# Design review: a minibinder against phage baseplate assembly protein V

Target, phage baseplate assembly protein V: MSERHLHYDLTEDERRLSNVVLIGQVAELDATRARVRVRAGPILTGWLPFATVRAGPDRTWHAPEPGEQVVLVAPGGDLNQAVVVGSIYRDAYPPPANSPDISCTVWDDGAFVRYDRRQHHWHLSVPFDGRIVIEVGPSKIEMDDAGIRITAPRIDLN

Starting binder: SINGLSLPQFKWFKRNAEGTAQANRDMLAASSDRDDREYYREMIQAFEAAIPVLQEVIDVLSQ

Here is the predicted structure of the unmutated complex.
């Protein structure tokens, strides 16, 4: 088999696969059912499931929201049977960092959690009128714009 | 690339789909509620259908 025949086969596979792996934008979220509708070109899908990092007894919740760019896989090209397998950045929601030394999550309200492994700097921030709580049973540390409260059956200072 | 997406991205998407399918298999095995079991089956079916597509993309891009 010549390299020319292999190249032609790969080009046809790539063209076909480009029709079953699509990029779209989330149009609607049904958070109660964990489904989204996606606009992919001229088509608005039905309600599709979306993948998450963890979905078992330990589980995560970061649902795609309207305007978010997502990747669909549509077996047989049927967009009503597609699933959302992940998100990719777009200009409206660019990457929140540009260094491999930074790991972070940023929220639309300006809250963030950020670790800089070069500077060894862990930074948690919530916006004005927000609140941070660290808690194990009756022991907790609370922070808001009025102050910091530490409550526990016992507090050892030294 | 396929639609501007890279091989590492597709490997990541496949891991997401696999994890989602497996988590729903675990929930199905632990559940007795009829409506919950139907939901888990639908999730399993959807992501299991997507996994071979993602693998085919990975195979093509790995050549």
């Amino acid at each position: 088999m010549s390299e020319r025949h292999l190249h032609y086969d790969l080009t046809e596979d790539e063209r076909r696969l480009s029709n079953v792996v699509l990029i779209g934008q989330v149009a609607e979220l049904d958070a109660t059912r964990a489904r989204v509708r996606v606009r992919a070109g001229p088509i608005l899908t039905g309600w599709l499931p979306f993948a998450t990092v963890r979905a078992g007894p330990d589980r995560t919740w970061h649902a795609p929201e309207p305007g978010e760019q997502v990747v669909l896989v549509a077996p047989g090209g049927d967009l009503n049977q597609a699933v959302v397998v992940g998100s990719i950045y777009r200009d409206a929601y660019p990457p929140p960092a540009n260094s491999p030394d930074i790991s972070c999550t940023v929220w639309d309200d300006g809250a963030f959690v950020r670790y800089d492994r070069r500077q060894h700097h862990w930074h948690l921030s919530v916006p004005f009128d927000g609140r941070i709580v660290i808690e194990v049973g009756p022991s907790k540390i609370e922070m808001d714009d009025a102050g910091i409260r530490i409550t526990a059956p016992r507090i050892d200072l030294n | 690339s396929i639609n501007g997406l890279s091989l590492p991205q597709f490997k990541w998407f496949k891991r997401n789909a696999e994890g989602t399918a497996q988590a729903n298999r675990d929930m199905l095995a632990a559940s007795s509620d009829r409506d919950d079991r139907e939901y888990y089956r639908e999730m399993i079916q959807a992501f299991e259908a997507a996994i071979p597509v993602l693998q085919e993309v990975i195979d093509v891009l790995s050549q």

Every structure and outcome here is a computed prediction, and none has been tested by experiment.

## Contacts along the binder's helices

Trial 1 makes the swaps p.Phe10Val + p.Leu54Val, and predicted binding is far weaker than for the starting design, which remains the baseline. The binder's Phe10, in helix 1, rests on target Val21, and its Leu54, in helix 2, on target Val73. With valine at both positions, the binder cannot be placed reliably. The shorter side chains probably fail to reach these hydrophobic strand residues, though neither swap can be blamed alone.

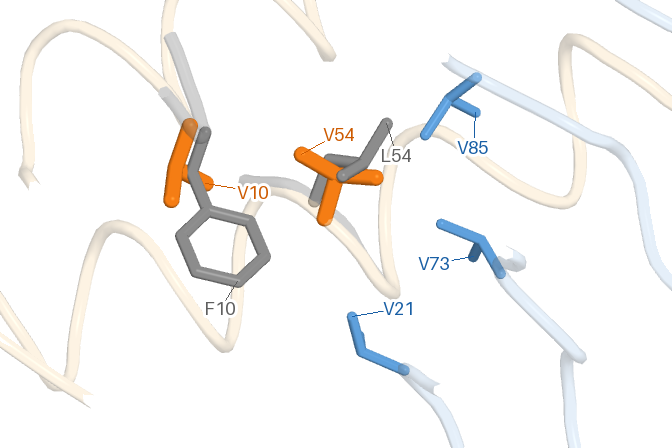
The p.Phe10Val + p.Leu54Val variant laid onto the baseline's pose, with old side chains in gray, new ones in orange and target Val21, Val73 and Val85 in blue. Throughout, dashed lines are the polar contacts of just the one model drawn; a bond that most other predictions lack is treated as absent in the text.

Trial 2, p.Ala23Met, is computed to be unfavorable and is dropped. The binder's Ala23, in helix 1, sits against Ala55 in a target loop, and methionine extends that contact to target Gly56. The contacts do not explain the loss, although confining a flexible side chain against such small residues may cost more than it returns.

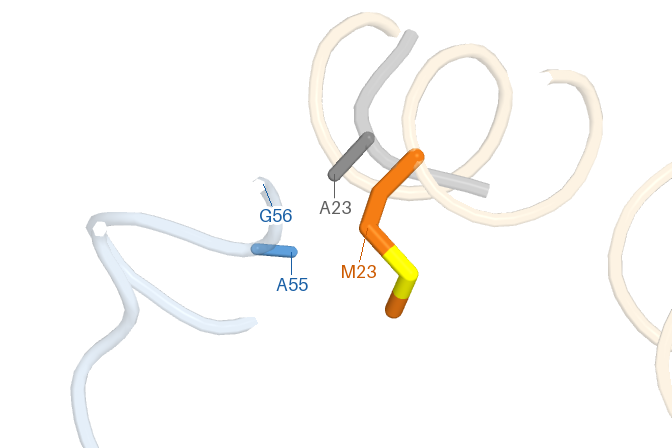
The p.Ala23Met swap beside target Ala55 and Gly56.

In trial 3, p.Ala23Asn + p.Val60Arg gives weaker predicted binding, so the baseline stands. Binder Asn23 still meets target Ala55. In helix 2, Arg60 trades valine's packing against target Leu17 for a salt bridge to target Asp13 and contact with Glu14, while binder Gln63 loses target Leu10. An exposed ion pair may not repay the lost hydrophobic packing, but Asn23 could also contribute.

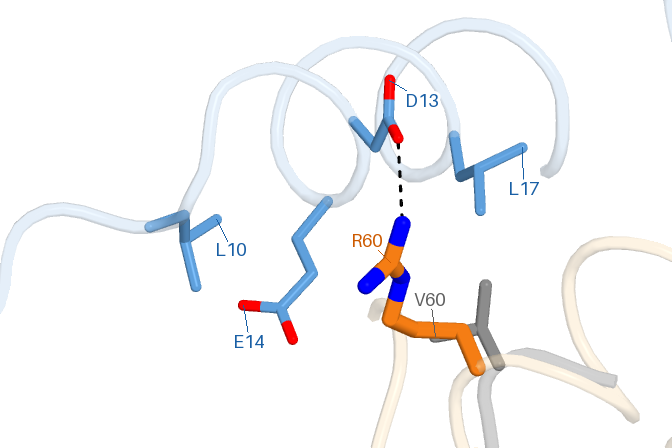
The p.Val60Arg swap with target Leu10, Asp13, Glu14 and Leu17.

## The arginine patch and the hydrophobic face

Trial 4, p.Trp12Gln + p.Tyr39Glu, is computed to be favorable, and both swaps enter the baseline. Binder position 12, in helix 1, has no lasting contact with the target before or after. In helix 2, Tyr39 grazes target Arg33, Ala34 and Arg35, and Glu39 stays loosely in touch with the arginines. A negative charge plausibly suits this positive patch, but its effect cannot be separated from that of removing the tryptophan.

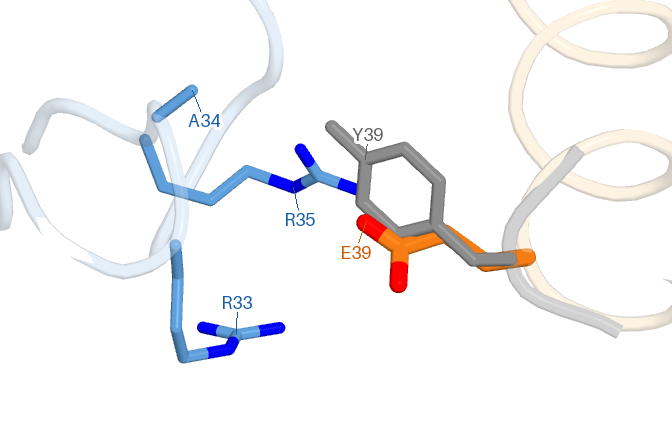
The p.Tyr39Glu swap near target Arg33, Ala34 and Arg35.

With p.Phe47Ala in trial 5, predicted binding is much weaker, and the swap is discarded. The binder's Phe47 projects from helix 2 onto target Pro49, Phe50, Ala51 and Val83. Alanine leaves only a methyl group to cover this nonpolar surface, and no dependable binding arrangement emerges. The ring therefore appears to anchor the interface.

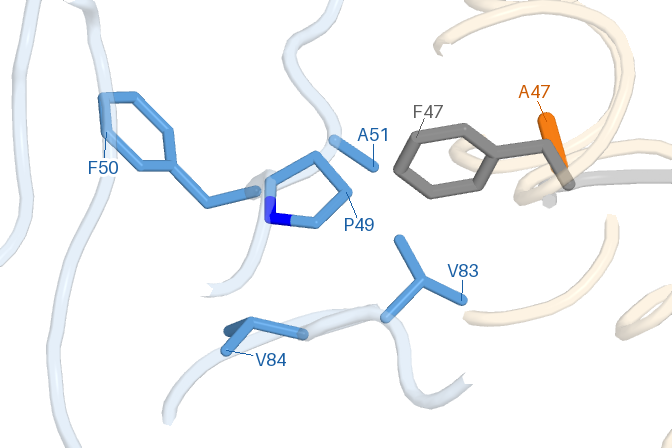
The p.Phe47Ala swap among target Pro49, Phe50, Ala51, Val83 and Val84.

Trial 6, p.Phe13Ile + p.Phe47Ile, is computed to be strongly unfavorable and is not kept. The binder's Phe13, in helix 1, lies across target Val71, Val85 and Gly86. With this ring and that of Phe47 replaced, the binder's position becomes uncertain. Hydrophobicity alone seems insufficient at one or both sites, perhaps because branched isoleucine cannot reproduce a flat aromatic face.

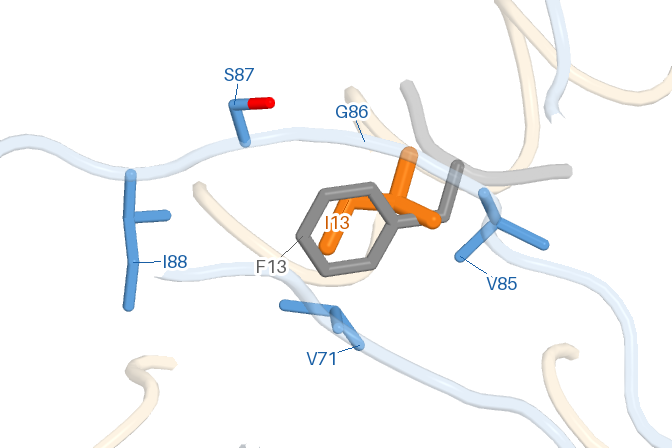
The p.Phe13Ile swap with target Val71, Val85, Gly86, Ser87 and Ile88.

Trial 7 introduces p.Asn16Trp, and predicted binding is weaker, so asparagine stays. From helix 1, binder Asn16 hydrogen-bonds to the backbone of target Val85. Tryptophan instead leans on target Gly86, and binder Thr20 loses its packing against target Ala51. The bulky ring likely sacrifices a well-placed polar bond and disturbs the fit of the next helical turn.

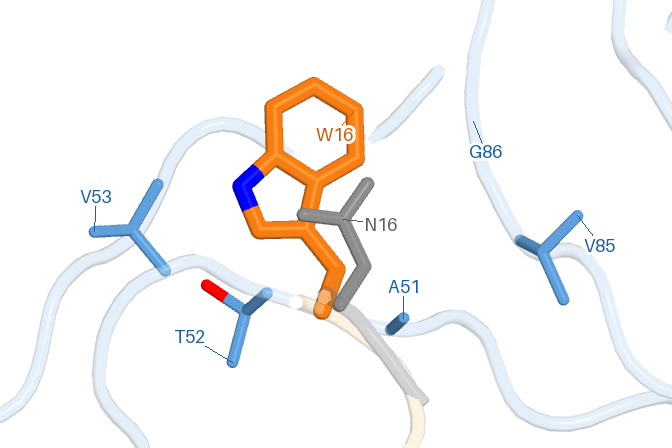
The p.Asn16Trp swap beside target Ala51, Thr52, Val53, Val85 and Gly86.

In trial 8, p.Glu39Lys + p.Ala50Asp is computed to be highly unfavorable, leaving the baseline unchanged. The variant has no trustworthy placement, so only the old contacts offer clues. Lysine would bring positive charge toward target Arg33 and Arg35, while aspartate would put a carboxylate where binder Ala50, in helix 2, meets target Val73. Charge repulsion, charge burial or both could be responsible.

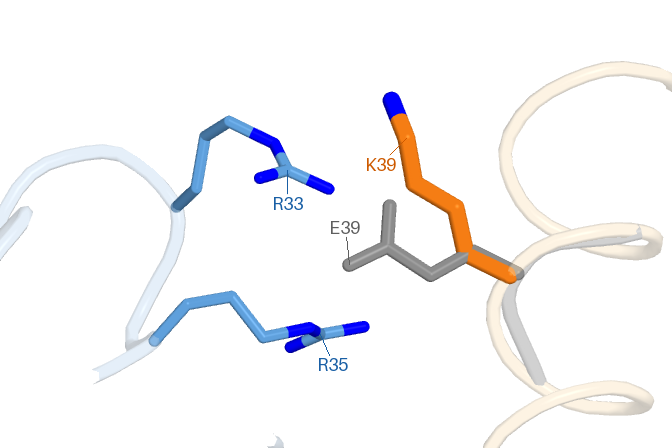
The p.Glu39Lys swap near target Arg33 and Arg35, with the variant laid onto the baseline's pose.

## The target's helix and the binder's N-terminal loop

Trial 9 makes p.Val57Ala, and predicted binding is stronger, so the swap joins Gln12 and Glu39 in the baseline. Binder Val57, in helix 2, presses against Leu17 in the target's helix, whereas alanine only brushes it. Binder Ser1 also gains a backbone hydrogen bond to target Glu14. The smaller side chain may let the target's helix settle more comfortably against the binder.

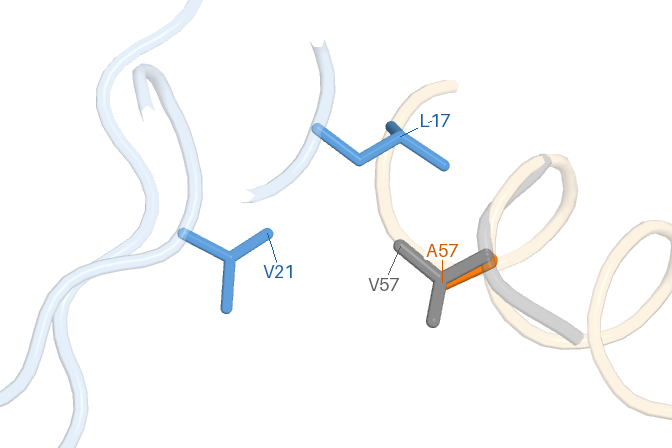
The p.Val57Ala swap next to target Leu17 and Val21.

Trial 10, p.Asn3Gly + p.Asp26Ser, gives far weaker predicted binding and is set aside. In the binder's N-terminal loop, Asn3 hydrogen-bonds to the backbone of target Ser18 and Val21, while glycine merely skims target Ser18 and Ile23. Binder Ser1 and Val60 also lose their contacts with target Glu14. Position 26, in helix 1, has no stable target contact in either form, so the lost bonds and a more flexible loop are the likelier cause.

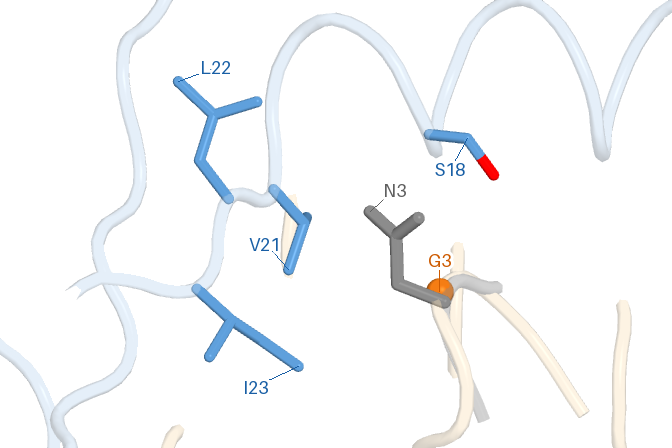
The p.Asn3Gly swap with target Ser18, Val21, Leu22 and Ile23.

In trial 11, p.Leu5Met + p.Phe47Met is computed to be very unfavorable, and neither swap is retained. At binder loop position 5, methionine keeps leucine's contacts with target Ile23 and Val71 but loses Ile88. Binder Met47 holds target Ala51 and Val83 but gives up Pro49 and Phe50. New packing of binder Ile2 on target Ser18 and binder Leu54 on target Val85 does not compensate. Each methionine appears to cover its patch less fully than the residue it replaces.

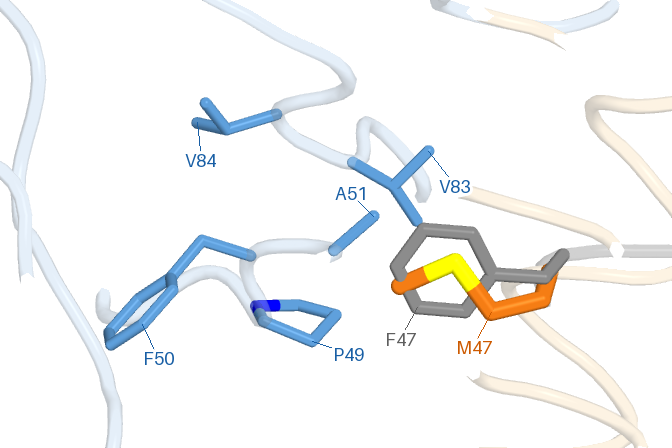
The p.Phe47Met swap among target Pro49, Phe50, Ala51, Val83 and Val84.

Trial 12 combines p.Glu56Phe + p.Ala57Lys, and predicted binding is much weaker, so the baseline holds. Binder Glu56, in helix 2, forms a salt bridge with target Arg16 and touches Leu17, despite the like charge of target Asp13 nearby. Phenylalanine finds no consistent contact. Binder Lys57 reaches target Val21, binder Ile2 moves from target Glu14 and Leu17 to Val21, and Ser1 loses its hydrogen bond. The missing salt bridge and crowding by the long lysine are both plausible causes.

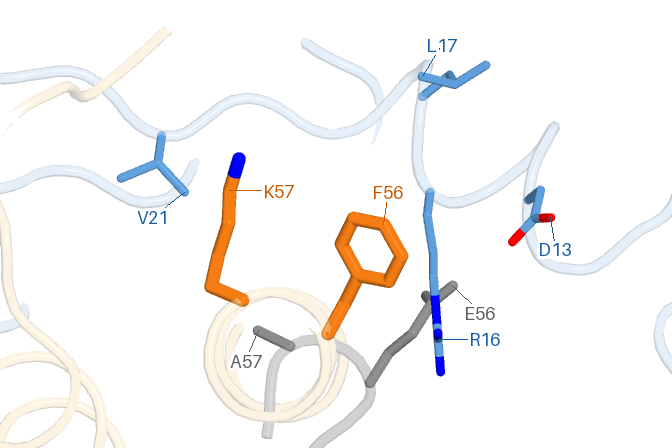
The p.Glu56Phe + p.Ala57Lys swaps with target Asp13, Arg16, Leu17 and Val21.

## The target's strands and exposed backbone

Trial 13, p.Asn16Tyr + p.Ala23Val, is computed to be unfavorable and goes no further. Binder Tyr16 contacts target Val53 in place of the hydrogen bond to Val85, and binder Thr20 again loses target Ala51. Binder Val23 touches target Gly56 as well as Ala55. This echoes the single swaps of trials 2 and 7, suggesting that neither position benefits from bulk.

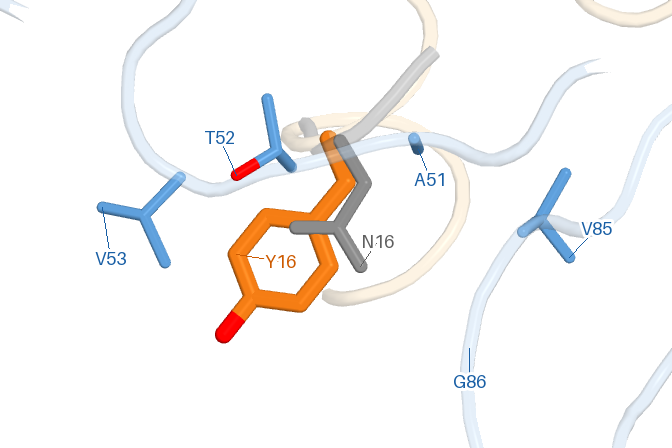
The p.Asn16Tyr swap beside target Ala51, Thr52, Val53, Val85 and Gly86.

For p.Asn3Tyr + p.Ala23Leu in trial 14, predicted binding is far weaker, and the pair is dropped. Binder Tyr3 keeps the hydrogen bond to target Ser18 and lies against Ser18, Val21 and Ile23, but the bond to Val21 disappears. Binder Leu23 meets target Arg54 as well as Ala55. Elsewhere, binder Val53 shifts from target Pro75 to Val20, and binder Val60 leaves target Glu14. Extra packing seems a poor substitute for asparagine's precise bonding, although leucine may share the blame.

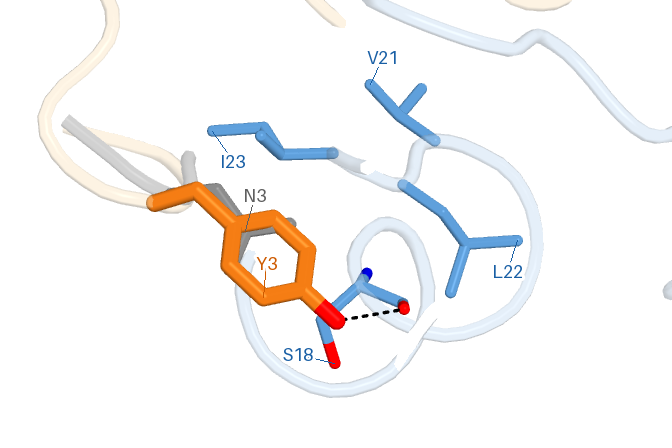
The p.Asn3Tyr swap with target Ser18, Val21, Leu22 and Ile23.

Trial 15, p.Phe13Gly + p.Ala23Pro, is computed to be strongly unfavorable and is not adopted. Binder Gly13 retains only a faint touch on target Val85, which binder Leu54 now contacts, and binder Pro23 sits on target Ala55 and Gly56. Binder Ser1 and Ile2 lose target Glu14, and binder Glu39 loses the salt bridge it makes to target Arg35 in the current baseline. Beyond the missing ring, glycine and proline both tend to destabilize helices, so helix 1 itself may suffer.

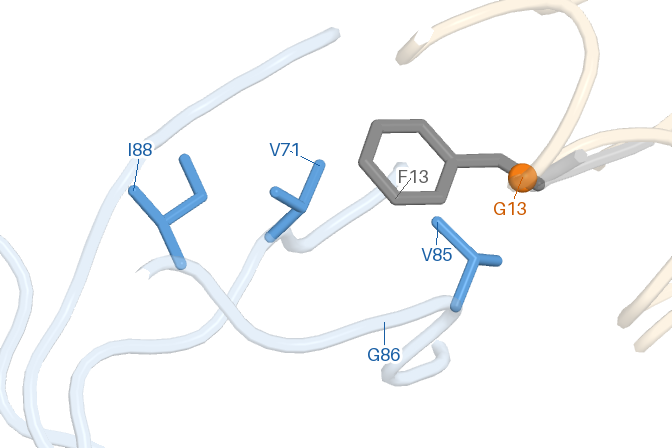
The p.Phe13Gly swap with target Val71, Val85, Gly86 and Ile88.

With p.Leu54Phe in trial 16, predicted binding is much weaker, so leucine stays. Binder Phe54 keeps target Val73 and adds Val85. Binder Ile2 gains target Ser18, while Ser1 loses its bond to target Glu14. These changes do not readily explain so large a loss, though the ring may be too big for the space.

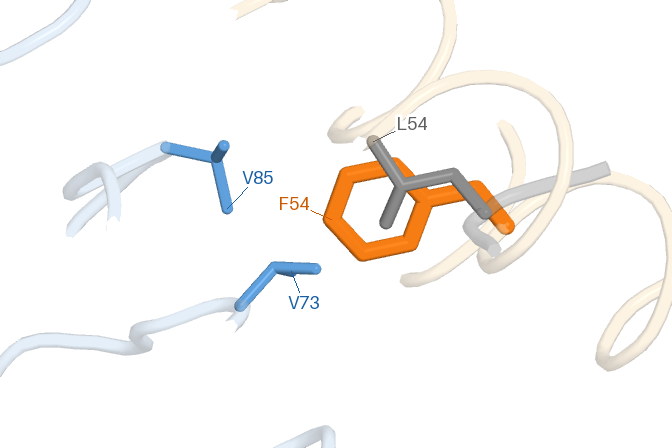
The p.Leu54Phe swap against target Val73 and Val85.

Trial 17, p.Phe13Ile alone, is computed to be highly unfavorable and is discarded. Binder Ile13 still meets target Val71 and Val85 but no longer covers Gly86. Again, binder Ile2 gains target Ser18 and Ser1 loses its hydrogen bond. This swap from trial 6 is thus damaging by itself, probably because a flat ring can lie over glycine where isoleucine cannot reach.

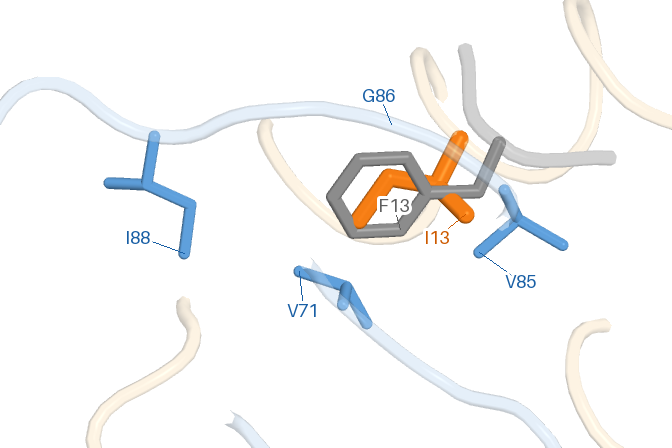
The p.Phe13Ile swap against target Val71, Val85, Gly86 and Ile88.

## The interface as a whole

The best design carries p.Trp12Gln + p.Tyr39Glu + p.Val57Ala, from trials 4 and 9. Its predicted binding is far stronger than that of the starting design, and its interface is modelled with confidence.

Final binder: SINGLSLPQFKQFKRNAEGTAQANRDMLAASSDRDDREEYREMIQAFEAAIPVLQEAIDVLSQ

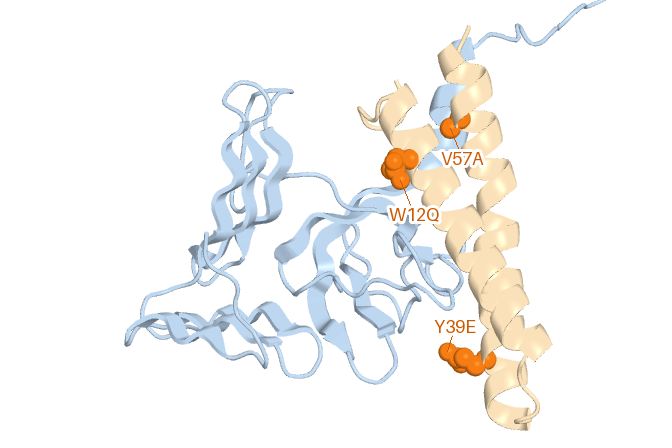
The final complex, with the target in pale blue, the binder in pale orange and the side chains from p.Trp12Gln + p.Tyr39Glu + p.Val57Ala as orange spheres.

The predictions favor phenylalanine at binder position 13, over target Val71, Val85 and Gly86, and at position 47, over target Pro49, Phe50, Ala51 and Val83. Single swaps support both. Around them, the models prefer the binder's nonpolar Leu5, Phe10, Ala50, Leu54 and Val60, though of these only Leu54 is tested alone. They also favor asparagine at binder positions 3 and 16, where a compact amide bonds to the target's backbone, and alanine at 23 and 57. Glutamate at 39 and 56 complements target Arg35 and Arg16, respectively, on the evidence of paired swaps.

The changes to avoid, by these predictions, are shrinking the binder's phenylalanines, trading its backbone hydrogen bonds for bulk, enlarging positions 23, 54 or 57, and probably placing charge against target Val73 or positive charge beside target Arg33 and Arg35.